# A nanobody against the helices of an HPt domain

Exposed helices pose an awkward problem for a binder. Their glutamates, glutamines and histidines are comfortable in water, so covering them means replacing lost hydrogen bonds while fitting closely against whatever nonpolar surface is available. That is the task for a nanobody aimed at an HPt domain-containing protein from Wohlfahrtiimonas.

Target sequence: MSSKIPTELLEKYRQSFSEKAEQLTSLLETLSHQAANEGEQRGESIKELHHFVYQLSSSATTYECKALADKTREFLKVVEQGDLNVQATLTCGQALVHLLQHP

Starting nanobody: QVQLQESGGGLVQAGGSLRLSCAASGNTNGRYSIGWYRQAPGKERELVASIPTNGRTNYADSVKGRFTISRDNAKNTVYLQMNSLKPEDTAVYYCAALRLSTDPDGGGPYSSDYYWGQGTQVTVSS

This is the structural model for those sequences.
């Protein structure tokens, strides 16, 4: 039979949310400064942001954190569009930070 | 409202060093990330370095290895250490503070989310 995620592991995962929120906020702040001017530097920032949220989506799915998993998938759709929409990326990212701060 | 004051600019010989300061005052009890920008005559303003509230500092390729951004939270001051200066680093340097909205439905950042200093001139002679 399937086993549930041990309560201790799930609680430890949730305890990491404030750190994850801080990391995500920092990535969004960097993108925001880069977006204030045109430049090539956004490519690396977008790759880092995509990687962070991709990993978050995977862990949220594994730990059955549905709201977080759903929002991370929404974010990934925005970032993976052919023409990057920086404003939509930042807006969706801020919503994701809020979920991490208020689980 | 946060107010920013840059200092530390001046005239320096190529190969020299300067340290710029960005002192924040006013309502600074929030989270702010700081970007250093520069604008040379006839050019658009460009980001030089940024330091987020927490996390990794970032640099333009043109200054990597020569410039270092750092923060002293006790003094509400961000520094830009500029080493190995070149004539092409000549510009007015501005710091800007950014506070991302905490509203999940809010947009941004808009131009009103940035707080700019008045600028400090850096001139690098050959």

All structures and binding effects here come from computation, not measurement. Numbering runs sequentially along each chain and follows no antibody scheme. Each trial makes a substitution in the reference, the best design so far.

## CDR1 beside the target's H33

The first trial is S33F, in the binder's CDR1. Here the substitution sharply lowers predicted binding. The original serine rests against the target's E29 and hydrogen-bonds to its H33, whereas the variant cannot be placed reliably on the target. A phenyl ring may simply need too much room.

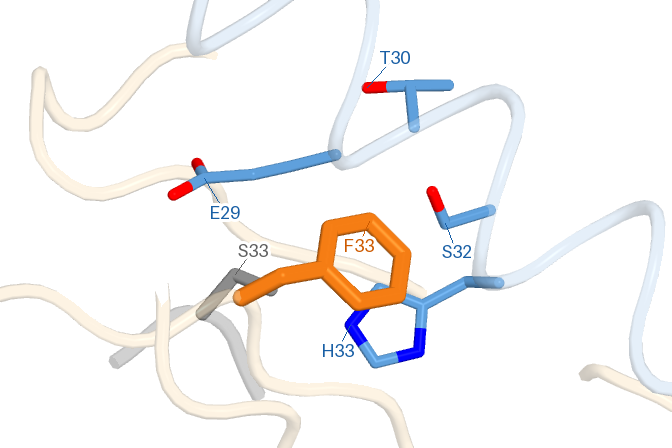
S33F laid onto the earlier design's pose near target E29, T30, S32 and H33, with the old side chain gray, the new one orange and target residues blue. Only one of the repeated predictions is pictured each time, with dashes for its possible hydrogen bonds; a bond that most other predictions lack is treated as absent in the text.

What S33N does to predicted binding is reduce it, again by a lot. No dependable pose emerges to replace the serine's contacts. Asparagine can form hydrogen bonds, so polarity alone appears insufficient here.

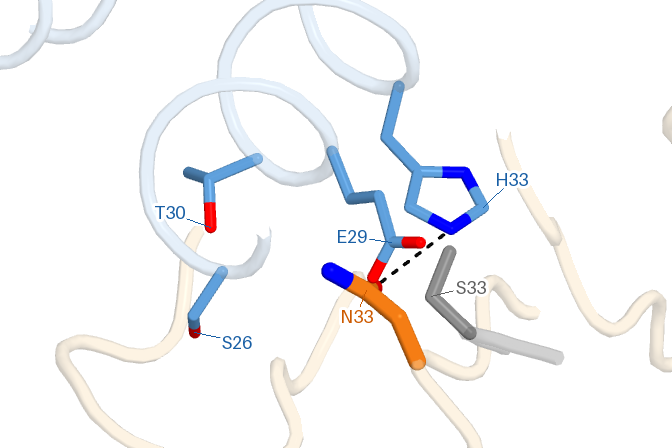
S33N near target S26, E29, T30 and H33.

## CDR3 over the target's L28 and E29

The L100I change in CDR3 seems to hurt modelled binding. Like leucine, isoleucine lies against target L28 and E29, but its earlier branch point may nudge the loop. Binder L98 gains contact with target E29, and binder Y110 with target L90 and Q94. Meanwhile, the backbone hydrogen bond from binder G108 to target Q87 disappears, and binder Y37 and P109 lose their packing against target N37 and S32, respectively.

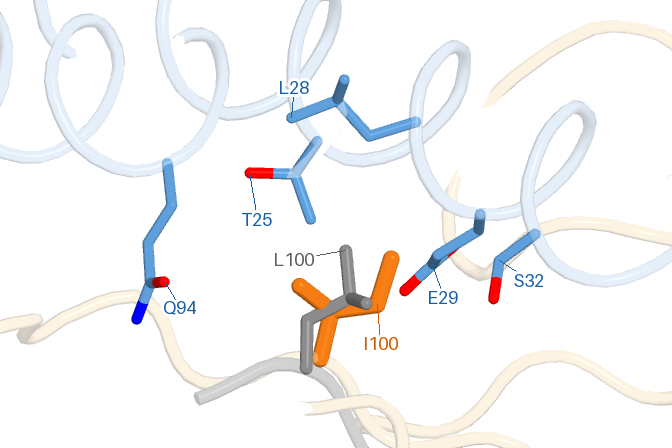
L100I near target T25, L28, E29, S32 and Q94.

At the same position, L100Y lowers predicted binding steeply. Leucine's fit against target L28 and E29 gives way to an uncertain placement, perhaps because the rigid aromatic ring cannot be accommodated.

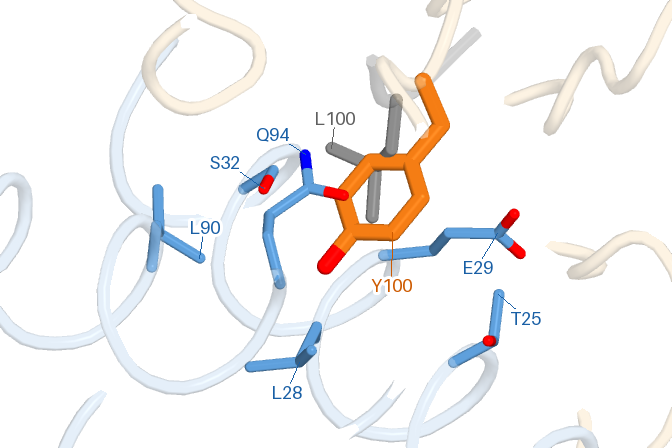
L100Y with target residues including L28, E29, L90 and Q94.

## Across the CDR loops

The effect of Y59M, in CDR2, on computed binding is essentially nothing, so the reference stays. Tyrosine only grazes target Q41, and methionine finds no lasting partner. Binder N58 loses its hydrogen bond to target T30, at little apparent cost.

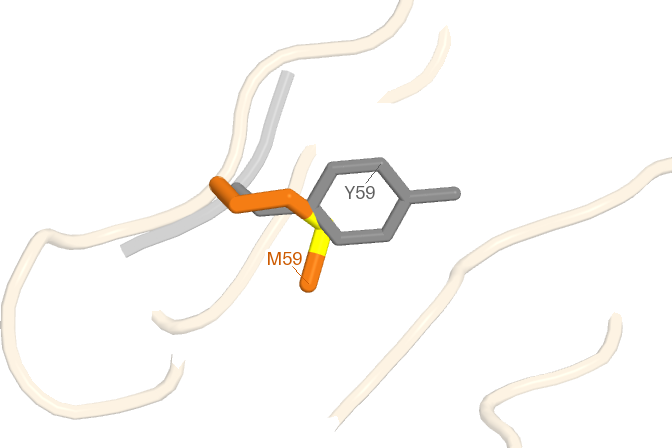
Y59M, with no target residue close enough to be drawn.

Back in CDR1, S33M seems to hurt predicted binding badly. The serine's hydrogen bond to target H33 is gone, and the complex has no convincing arrangement. Since even a flexible side chain fares like phenylalanine and asparagine, size looks like the shared problem.

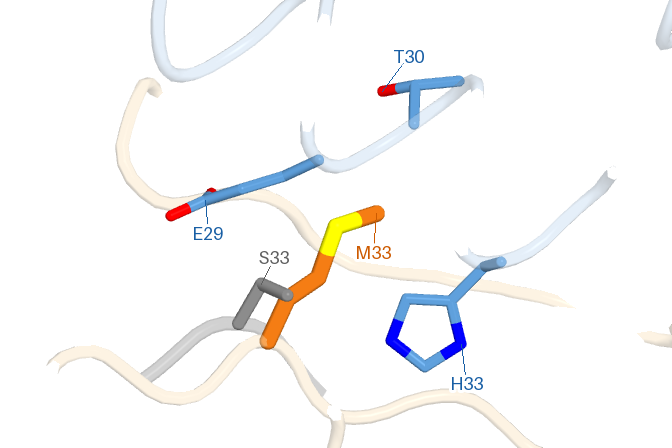
S33M near target E29, T30 and H33.

In CDR2, N58L greatly lowers expected binding. Asparagine both touches and hydrogen-bonds to target T30, while leucine leaves the pose unresolved. That bond vanishes harmlessly with Y59M, so leucine's shape or greasiness may matter more than the missing bond.

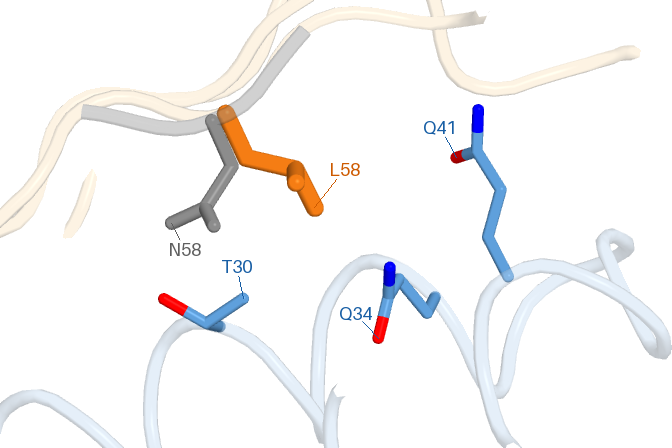
N58L near target T30, Q34 and Q41.

What G108Y does in CDR3 is cut predicted binding severely. Glycine's backbone hydrogen-bonds to target Q87, and the variant has no trustworthy pose to compare. The loop may need glycine's unusual backbone freedom, or lack space for a ring.

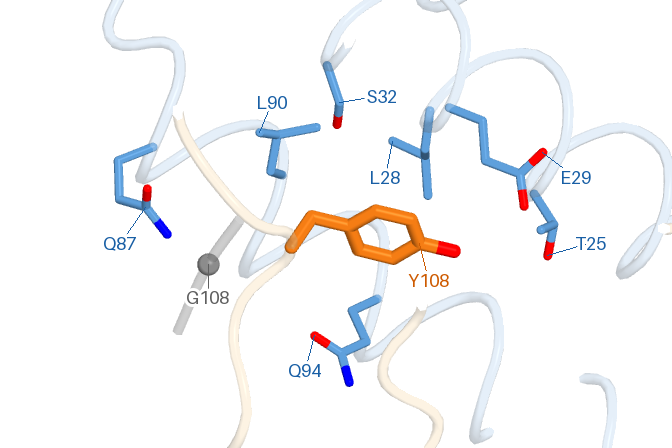
G108Y with target residues including S32, Q87, L90 and Q94.

The L100R change seems to do heavy damage to modelled binding. Arginine could in principle pair with target E29, yet no settled complex replaces the leucine-packed one. Together with isoleucine and tyrosine, this suggests that the spot is selective for leucine's nonpolar shape.

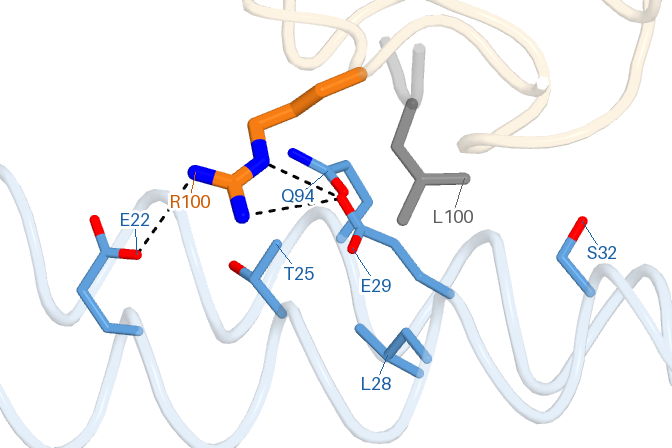
L100R with target residues including E22, L28, E29 and Q94.

## CDR2 along the target's S26 and E29

Here T53K lowers predicted binding. Threonine hydrogen-bonds to target E29 through both backbone and side chain, while lysine hardly reaches it. Binder Y37 also loses contact with target N37. An opposite charge nearby is apparently a poor exchange for well-placed hydrogen bonds.

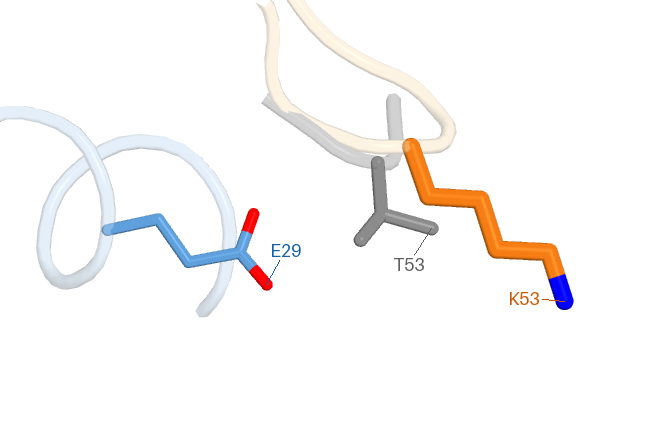
T53K beside target E29.

What the neighboring P52L does to predicted binding is improve it, and this variant becomes the reference. Leucine sits against target S26 as proline did, but the pose shifts. Binder L47 gains a backbone hydrogen bond to target N37, and binder L98 and T102 meet target E29 and Q94, respectively. In exchange, binder Y37 and L47 give up packing against target N37 and Q34, and binder N54 loses its backbone hydrogen bond to target S26. Removing proline's constraint may let the whole nanobody settle more favorably.

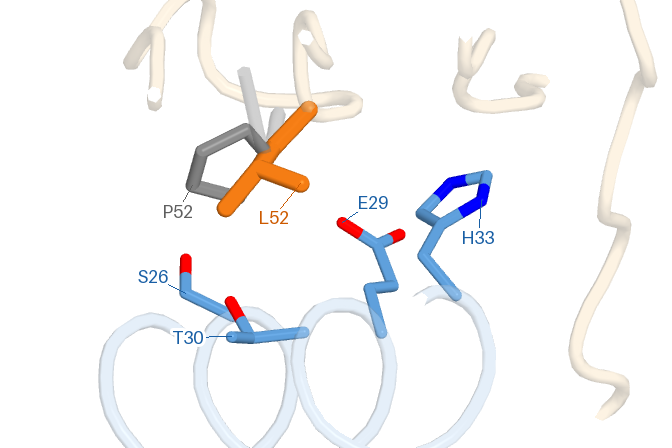
P52L near target S26, E29, T30 and H33.

## Around the target's H33 and A36

The Y114M change in CDR3 seems to help computed binding, and it joins P52L in the reference. In the shifted pose, tyrosine hydrogen-bonds to target S32 and H33 and lies against them and A36. Methionine keeps only the packing with target H33 and A36. Elsewhere, binder L47 and P104 pick up target Q34 and H98, while binder T102 leaves target Q94. A pliable nonpolar side chain may fit well enough to outweigh the lost hydrogen bonds.

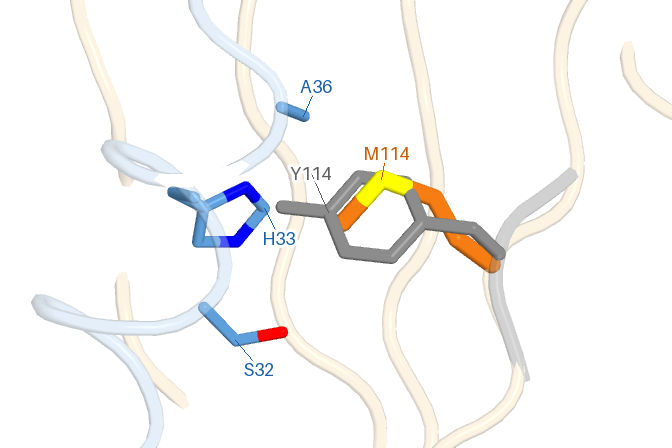
Y114M near target S32, H33 and A36.

In CDR1, S33A keeps predicted binding steady and is not carried forward. Serine's side-chain hydrogen bond to target H33 gives way to a backbone one, and alanine nestles against target E29. Although the reference has changed since the earlier trials here, this supports the idea that smallness matters more than the hydroxyl.

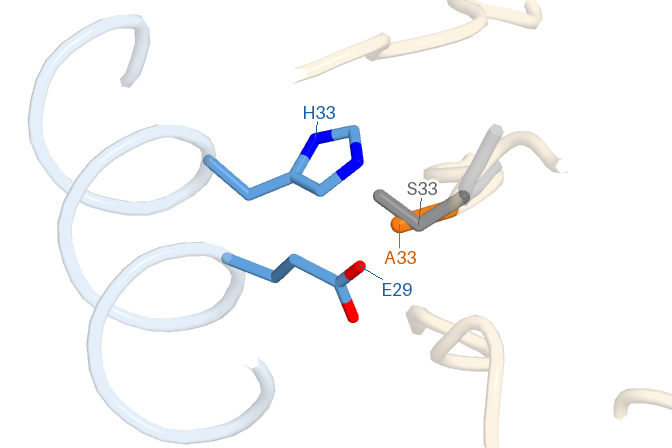
S33A beside target E29 and H33.

## CDR3 along the target's L90 and Q94

The effect of S112L is to reduce modelled binding. Serine only brushes target Q87, L90 and Q94, whereas leucine presses against the latter two. The contacts do not explain the loss.

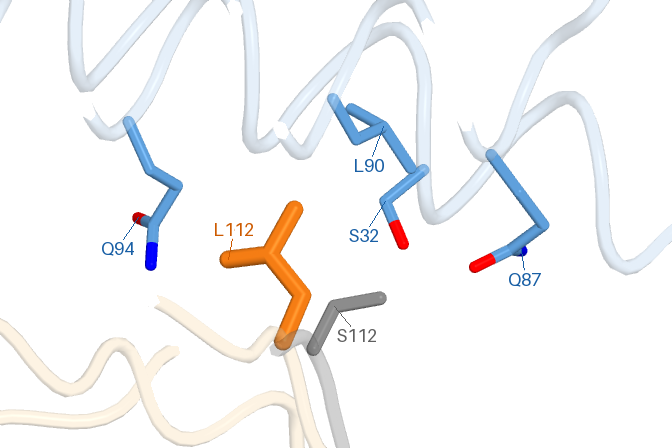
S112L near target S32, Q87, L90 and Q94.

The S101A change seems to do nothing to predicted binding, and the reference stands. Serine skims target Q94, while alanine makes a backbone hydrogen bond to it, and binder S33 gains contact with target E29. This hydroxyl, too, appears dispensable.

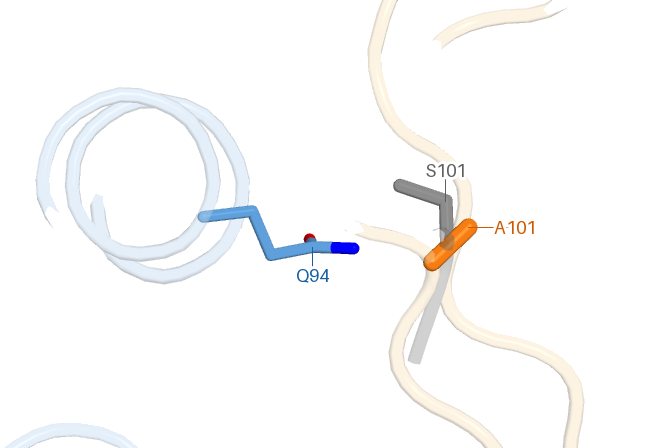
S101A beside target Q94.

## The target helix from E22 to H33

Here T53H, in CDR2, holds expected binding level and is not adopted. Histidine preserves threonine's hydrogen bonds and packing with target E29, adds a hydrogen bond to target E22, and leans on target T25 and S26. Binder R56 gains a salt bridge with target E48 and binder S33 meets target E29, but binder N54 loses a hydrogen bond to target S26. Set beside lysine, this suggests that keeping hold of target E29 counts for more than adding neighbors.

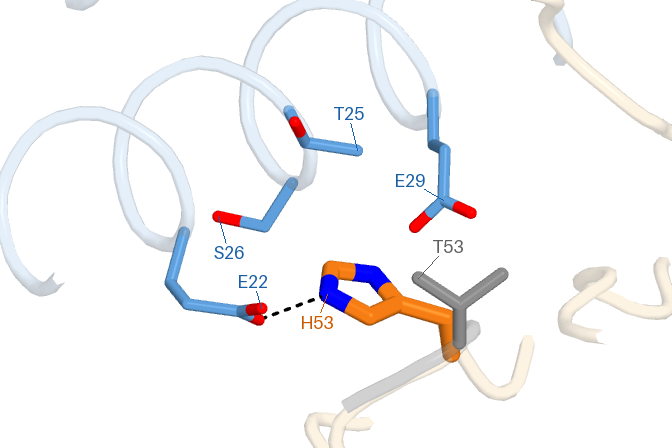
T53H near target E22, T25, S26 and E29.

What G35N does in CDR1 is reduce predicted binding drastically. Glycine lies just within reach of target H33, and with asparagine no reliable pose is found. A side chain here probably crowds the histidine or the binder residues around it.

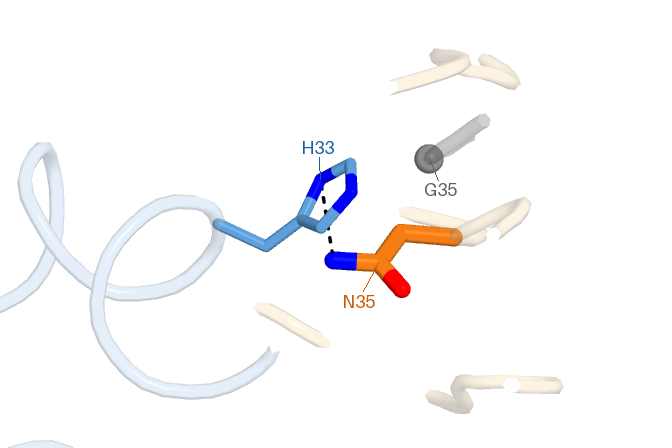
G35N beside target H33.

## What the target wants

The best design overall carries P52L and Y114M. Its interface is modelled with confidence, and it is predicted to bind far better than the start.

Final nanobody: QVQLQESGGGLVQAGGSLRLSCAASGNTNGRYSIGWYRQAPGKERELVASILTNGRTNYADSVKGRFTISRDNAKNTVYLQMNSLKPEDTAVYYCAALRLSTDPDGGGPYSSDMYWGQGTQVTVSS

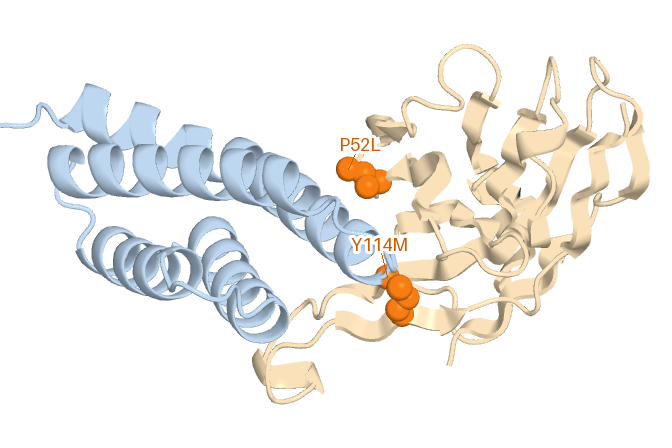
The whole final complex, with the target pale blue, the binder pale orange and the side chains changed by P52L and Y114M as orange spheres.

The predictions favor a close enclosure of the target's H33. Binder S33 and Y37 supply hydrogen bonds to it, while binder L47, S50, L98 and M114 surround it. On the binder, position 33 does best small, as serine or alanine, position 35 as glycine, and position 114 as flexible, nonpolar methionine. The framework extends this patch, with binder E44, R45 and W116 reaching the target's A36 to E38 stretch.

Around the target's S26 to E29, the predictions favor leucines at binder positions 52 and 100, and a residue at 53, threonine or histidine, that keeps its hydrogen bonds to target E29. Binder R31 adds a salt bridge to target E22, and binder P104, Y110 and S111 cover the helix bearing target Q94 and H98.

The substitutions to avoid in the binder are added bulk at 33, 35 or 108, leucine at 58 or 112, lysine at 53, and isoleucine, tyrosine or arginine at 100. Neither extra contacts nor a positive charge near a glutamate is enough to raise predicted binding on this surface, which appears to reward fit above all.